Reading a minibinder interface on a mercury-binding protein

The surface this binder covers is a short helical stretch and its neighbouring loops on the periplasmic mercury ion-binding protein from Pseudomonadota, where hydrophobic side chains sit among charged ones. The binder is a helical miniprotein of 66 residues. All structures and effects described here come from computer prediction, and none has been measured in a laboratory.

Target sequence: MNTRLFGFAVLLSSFLFTPVAYSATQTVTLGVPDMYCEVCPITVKKSLVKVPGVSKVNVSLESKEAVVTFDDAKTNVSLLMDATKNAGYPSTVKPPRGK

Starting binder: SPPFHAAVSPATLRLVARILARVRRVLRRGGDRKAVMRIVREYEDQLSDESLRVLEEAMRELEARQ

Modelled complex:
């Protein structure tokens, strides 16, 4: 085999090892009971969107909830709750329906 | 004195004043908290961390004066 084929084999090897990092999109609902003011939802939203791995945030003042869509390879619910807490709005995970 | 006064840009002060003027007008017309929130959400993309802190404090002061 020619020396040019050595570079080709190295590239193929790299392809065989790369797909392991595929992420999953998850959605969580956070309860934010201290969100009483009309500005509060904006502060909560901005605290969450700056977390690496967050792709969508919907905040409701009426239900006092934040629905967060995120990449579970980059972040997790604990880090999301830390973000809202550090912004002055401690949050809790709302359980699956029925809890 | 809080960082709120020491570091606030003139652009932030103008933005907050504009939002408060709209909020005061809605409240005078009998608007509820949902109407106020709708106004504030129109400015979401213009609100920095600095302007959010200023706006939150100004809203608290507005409520206290009522």
């Amino acid at each position: 085999m020619n020396t040019r084929l050595f570079g080709f084999a190295v590239l193929l090897s790299s392809f065989l090892f790369t797909p392991v990092a595929y992420s999953a999109t998850q959605t969580v609902t956070l309860g934010v009971p201290d969100m009483y003011c009309e500005v509060c939802p904006i502060t909560v939203k901005k605290s969450l969107v700056k977390v690496p791995g967050v792709s969508k945030v919907n905040v409701s003042l009426e239900s006092k909830e934040a629905v967060v869509t995120f990449d579970d390879a980059k972040t997790n619910v604990s880090l999301l709750m830390d973000a809202t807490k550090n912004a002055g709005y401690p949050s809790t995970v709302k359980p699956p329906r029925g809890k | 004195s809080p960082p709120f006064h020491a570091a606030v840009s003139p652009a932030t002060l103008r933005l907050v004043a504009r939002i408060l003027a709209r909020v005061r007008r809605v409240l005078r017309r009998g608007g509820d908290r949902k109407a106020v929130m709708r106004i504030v959400r129109e400015y979401e993309d213009q609100l920095s961390d600095e302007s959010l802190r200023v706006l939150e404090e100004a809203m608290r002061e507005l409520e206290a004066r009522q």

The binder's second and third helices lie over the target's Val39 and Ile42, with the target's acidic Glu38 toward one end and its basic Lys45, Lys46 and Lys50 toward the other. Each trial makes mutations in the binder and is compared with the parent sequence, meaning the best design so far.

The first trial pairs R33K with K34N. The binder's Arg33 packs against the target's Glu38, forms a salt bridge with it and hydrogen-bonds to the backbone of Tyr36, while binder Lys34 has no lasting contact. What is the consequence for binding? It is predicted to be about the same, and the parent sequence stays. Lys33 keeps only the packing, which suggests that the arginine's polar bonds are dispensable here.

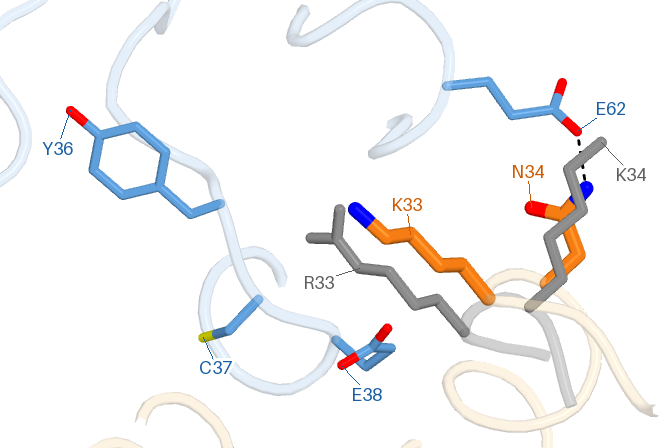
R33K and K34N near the target's Tyr36, Cys37 and Glu38, with old side chains in gray, new ones in orange and target residues in blue. The close-ups each come from a single predicted structure, whose polar contacts are dashed; the discussion ignores those that don't recur across predictions.

Next come K34W and E44V. The binder's Glu44 rests on the target's Ile42, pairs with Lys45 and makes a backbone hydrogen bond to Lys46. What is the verdict? Predicted binding is much weaker, and no reliable bound arrangement emerges. Valine cannot form the salt bridge and is a poor helix former, although the tryptophan may contribute too.

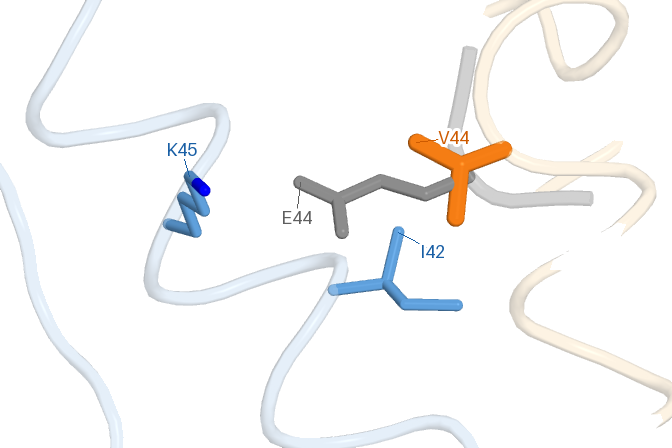
E44V beside the target's Ile42 and Lys45.

V40S, D49N and L52F change three contact residues. Binder Val40 touches the target's Val39 and Ile42, binder Asp49 pairs with the target's Lys50, and binder Leu52 lies against its Ile42 and Lys46. Do these mutations hurt? Yes, badly, according to the prediction, which cannot place the binder with confidence. Lost hydrophobic cover, a lost charge and crowding by the ring are all possible causes.

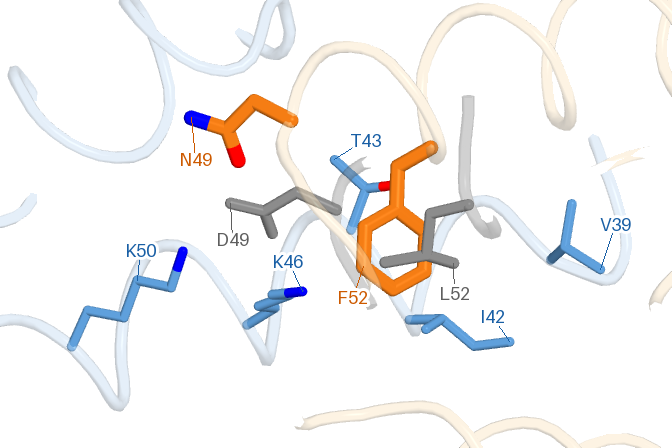
L52F and D49N with the target's Val39, Ile42, Thr43, Lys46 and Lys50.

The following trial combines K34N, M37K and E44W. The binder's Met37 packs on the target's Glu38 and Leu61, and binder Glu44 is the partner of the target's Lys45. Might this variant bind more poorly? Yes, poorer binding is expected, with no dependable pose. K34N was tolerated earlier, so suspicion falls on putting a charge near the target's leucine or removing the acid near its lysine.

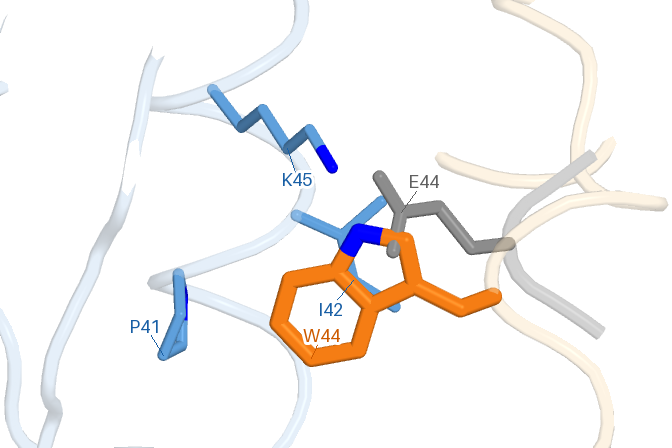
E44W next to the target's Pro41, Ile42 and Lys45.

Now take K34I, L47D and M59K. The binder's loop residue Leu47 makes a backbone hydrogen bond to the target's Lys46, and binder Met59 only grazes the target's Glu38 and Val39. Does the grip weaken or strengthen? The modelled grip weakens greatly, and the binder's placement becomes uncertain. Two hydrophobic side chains have become charged, which could disturb the interface or the binder's own fold.

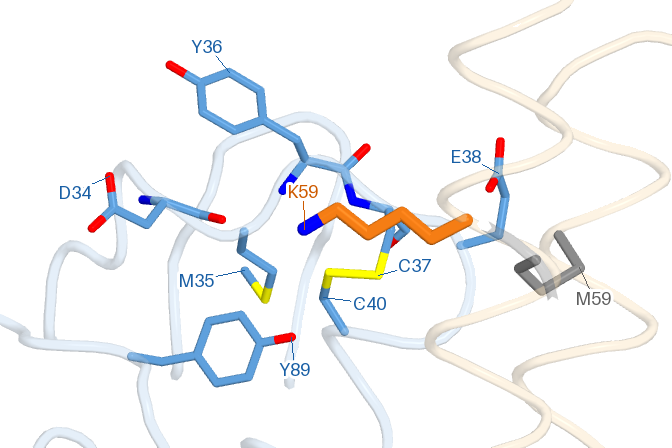
M59K, laid onto the earlier design's pose, near the target's Tyr36, Cys37, Glu38 and Tyr89.

M37L, V40I and E44L run along the binder's second helix, where the old residues cover the target's Leu61, Glu38, Val39 and Ile42 and pair with its Lys45. Does this variant bind less well than the parent sequence? Yes, far less well in the prediction, and no convincing complex forms. The first two mutations are chemically mild, making the missing acid a plausible cause, though shape could matter as well.

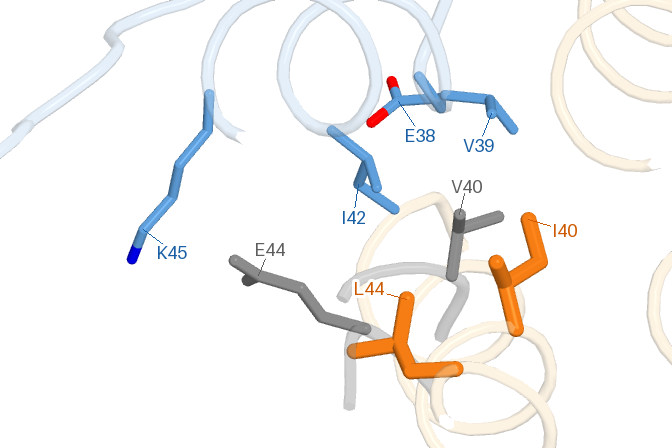
E44L and V40I with the target's Glu38, Val39, Ile42 and Lys45.

With M37Q and L52M, the binder changes the residue on the target's Glu38 and Leu61 and the one on its Ile42 and Lys46. What happens to binding? It is predicted to fall, and the pose is unreliable. Glutamine is more polar than methionine, and methionine more flexible than leucine, so either might fit its patch less snugly.

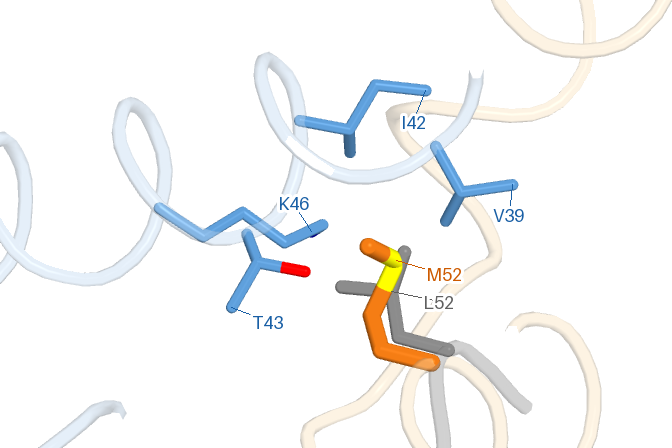
L52M among the target's Val39, Ile42, Thr43 and Lys46.

M37N revisits the methionine on the target's Glu38 and Leu61, this time with E56R. The binder's Glu56 packs on the target's Val39 and hydrogen-bonds to Thr43. How does this pair fare? Unfavorably, with weaker predicted binding. Asn37 keeps both packing partners and adds a hydrogen bond to the backbone of the target's Glu38, on which binder Met59 now also packs. Arg56 still bonds to the target's Thr43 but leaves Val39, a loss that may outweigh those gains.

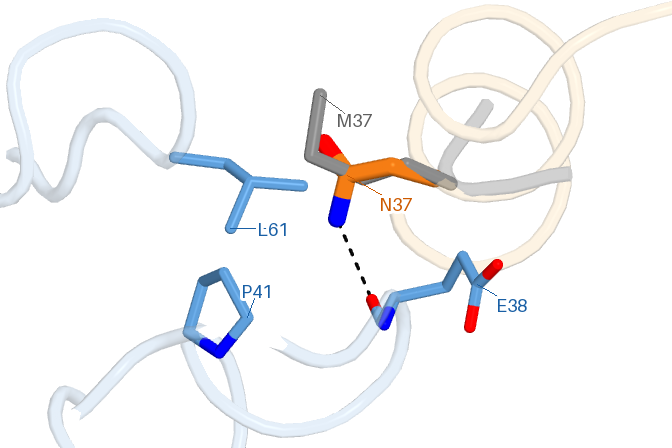
M37N beside the target's Glu38, Pro41 and Leu61.

H5N, R24E and R60A replace three binder residues that have no persistent contact with the target. Is binding harmed? No, the computed result is essentially unchanged, and the parent sequence is kept. The new residues make no lasting contact either, which probably explains why even a charge reversal is tolerated.

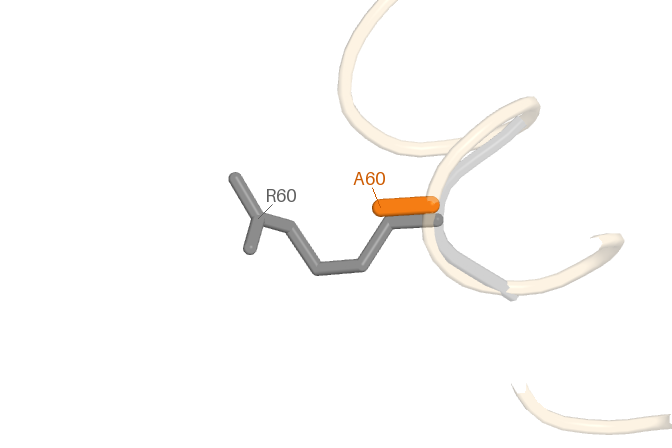
R60A, with no target residue close enough to be drawn.

Consider V36W, R41N and E44Q. Binder Val36 packs on the target's Glu38, binder Arg41 brushes the target's Ile42, and binder Glu44 pairs with its Lys45. Should we expect poorer binding? Yes, much poorer, and the prediction finds no trustworthy pose. Glutamine keeps the shape of glutamate without its charge, which points toward the salt bridge, but the bulky tryptophan could be just as disruptive.

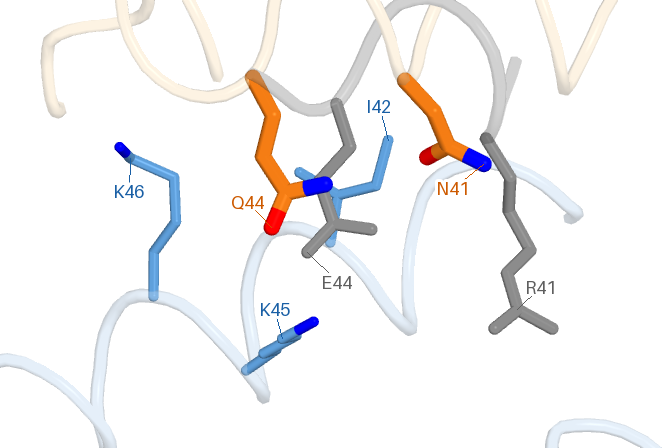
E44Q and R41N near the target's Ile42, Lys45 and Lys46.

R33Y, R41Y and E44G replace the binder's partners for the target's Glu38 and Lys45, along with the arginine that skims Ile42. Which way does the grip move? It is predicted to weaken sharply, leaving the binding arrangement unresolved. Neither salt bridge can form, and glycine may also loosen the helix.

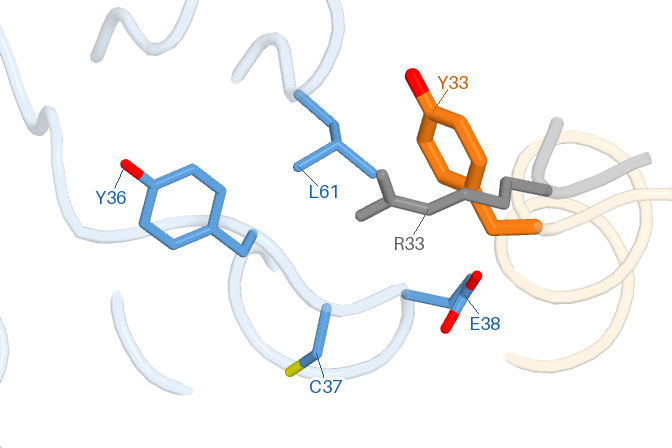
R33Y, laid onto the earlier design's pose, with the target's Tyr36, Cys37, Glu38 and Leu61.

Then come L20M and V40F. The binder's Leu20 has no regular contact with the target, while its Val40 sits on the target's Val39 and Ile42. Does this variant bind less well than the parent sequence? No, it is predicted to bind better, and it becomes the new parent sequence. Phe40 packs on the target's Glu38 and Val39, while binder Leu52 loses touch with the target's Lys46. The broad ring may cover this surface more fully, although Met20, still away from the target, could help indirectly.

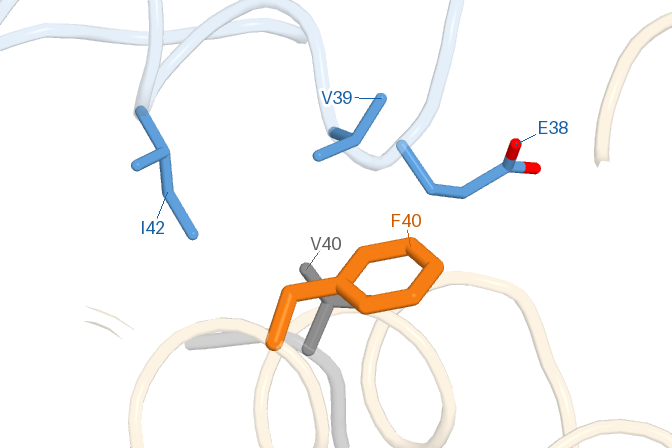
V40F with the target's Glu38, Val39 and Ile42.

The next trial brings H5L, K34R and E63H. Binder His5 and Lys34 lack stable contacts, and binder Glu63 lies close to the like charge of the target's Glu38. What follows for binding? It is predicted to be greatly enhanced, and all three mutations pass into the parent sequence. His63 hydrogen-bonds to the target's Glu38, while Leu5 and Arg34 stay out of contact. The binder's Glu56 gains a backbone hydrogen bond with the target's Tyr36, its Arg60 packs on that tyrosine, and its Met59 packs on the target's Cys37, although its Arg33 loses the bond to Tyr36. Relieving the repulsion probably lets the third helix settle, but E63H is never tested alone.

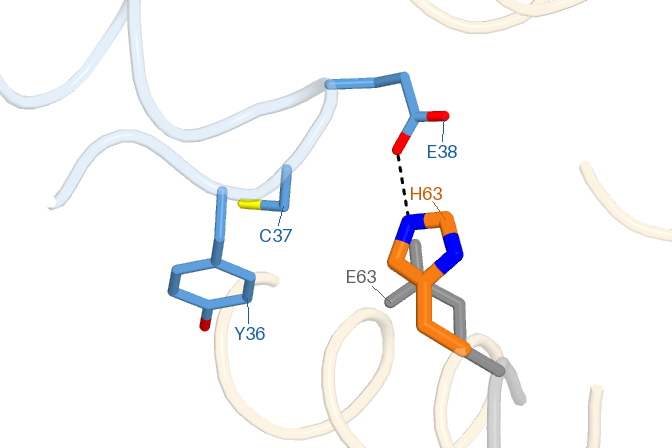
E63H near the target's Tyr36, Cys37 and Glu38.

F4Y and E57A alter a binder loop residue with no consistent contact and a binder glutamate at the fringe of the target's Tyr36. What is the verdict here? The prediction shows no real change, so neither is carried forward. Tyr4 stays out of contact and Ala57 is just as marginal, suggesting that neither position bears much load.

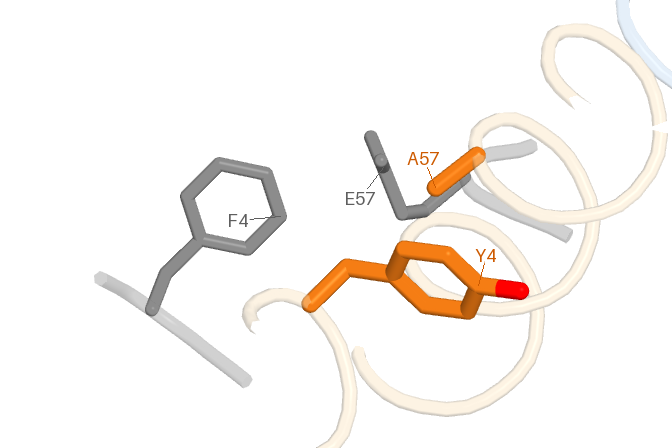
E57A and F4Y, with no target residue near enough to be drawn.

Now A6G, F40L and R60P arrive together. Binder Ala6 makes no lasting contact, binder Phe40 covers the target's Glu38 and Val39, and binder Arg60 both packs on and hydrogen-bonds to the target's Tyr36. Do they hurt? Yes, predicted binding suffers heavily. Leu40 keeps the same partners, but Pro60 loses the tyrosine, and new packing by binder Met59 on the target's Val39 and binder His63 on its Glu38 does not compensate. Proline may distort the helix, and leucine offers less surface than the ring.

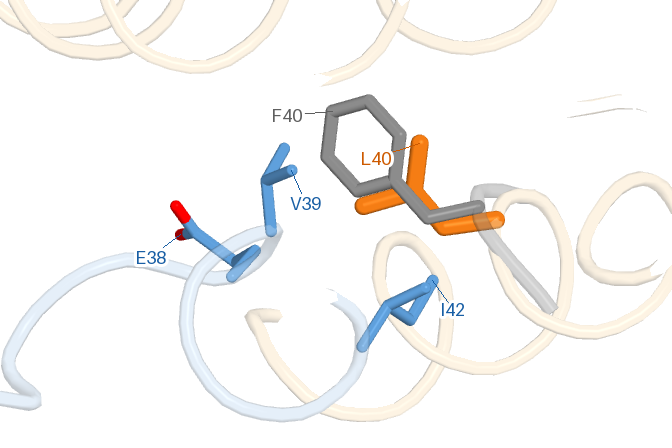
F40L beside the target's Glu38, Val39 and Ile42.

In R41E, L55D and E57A, binder Leu55 packs on the target's Val39, whereas binder Arg41 and Glu57 only skim the target's Ile42 and Tyr36. Might binding be poorer? Yes, it is expected to be far poorer, with no credible pose. E57A was tolerated before, which directs attention to the other two. An aspartate pressed against valine would be costly to strip of water, though the charge reversal may also count.

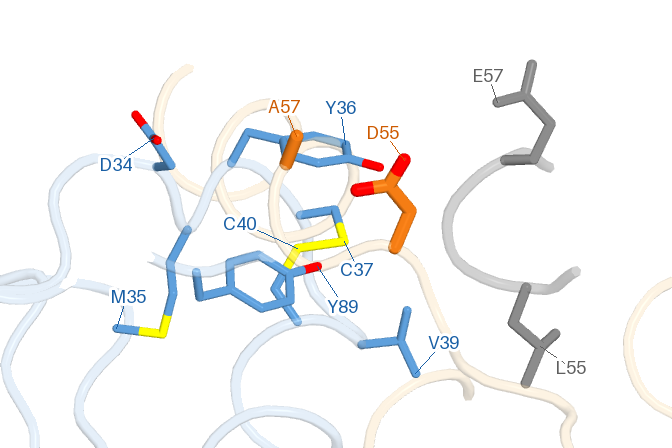
L55D and E57A, laid onto the earlier design's pose, near the target's Tyr36, Cys37, Val39 and Tyr89.

A21R and R24M fall on the binder's first helix, where neither old residue holds a contact with the target. Do they loosen or tighten the grip? Neither, as the modelled grip is about the same, and the parent sequence remains. The replacements also stay off the target, so their chemistry probably matters little to the interface.

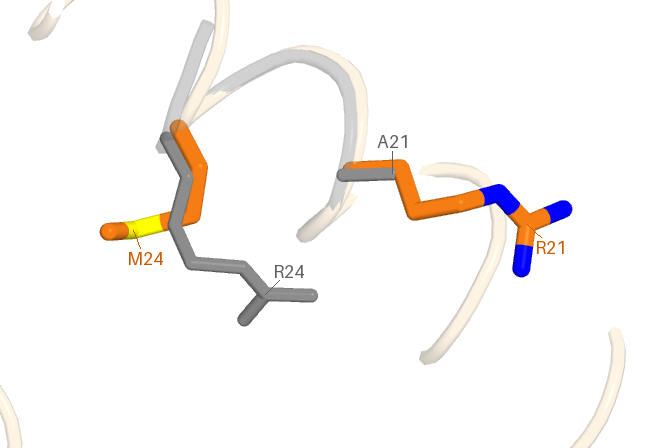
A21R and R24M, with no target residue within drawing range.

S1G, R60A and H63K change the binder's non-contacting first residue, its arginine on the target's Tyr36 and its histidine bonded to the target's Glu38. Does this variant bind less well than the parent sequence? Yes, less well by prediction. Lys63 forms a salt bridge with the target's Glu38, but Ala60 gives up Tyr36. Binder Glu56 also loses its backbone bond with the target's Tyr36 and its packing on Tyr89, and binder Leu47 slips off the target's Ile42. R60A was tolerated in the earlier parent sequence, where the arginine had no steady partner, so its cost may depend on the tyrosine contact, though H63K could share responsibility.

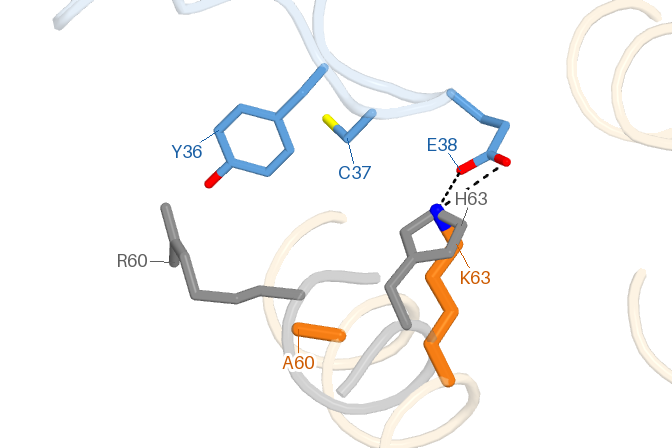
H63K and R60A with the target's Tyr36, Cys37 and Glu38.

The best design overall carries H5L, L20M, K34R, V40F and E63H. Its modelled interface is confident, and it is predicted to bind far better than the starting binder.

Final binder: SPPFLAAVSPATLRLVARIMARVRRVLRRGGDRRAVMRIFREYEDQLSDESLRVLEEAMRELHARQ

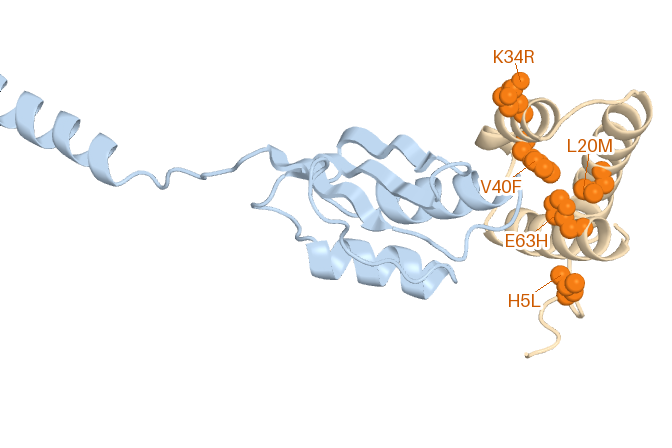
The whole final complex, with the target in pale blue, the binder in pale orange and side chains that differ from the start as orange spheres.

What, then, does this target want? Because the mutations come in groups, the lessons for single positions are inferences. The predictions favor hydrophobic cover for the target's Val39 and Ile42, supplied by the binder's Phe40, Leu47, Leu52 and Leu55, with binder Met37 on the target's Leu61 and binder Met59 on its Cys37. They favor acids at binder positions 44 and 49, facing the target's Lys45 and Lys50, and every variant lacking Glu44 scores as a weaker binder in the model.

Around the target's Glu38, the predictions favor packing by binder Val36, a basic residue at binder position 33 and a hydrogen-bonding histidine at 63. The binder's Glu56 serves the target's Thr43, Tyr36 and Tyr89, and its Arg60 lies against Tyr36. The predictions argue against an acid beside the target's Glu38, polar or charged replacements in the hydrophobic patch, and proline or glycine in the contact helices. The binder's first helix and opening loop appear to leave the most room for variation.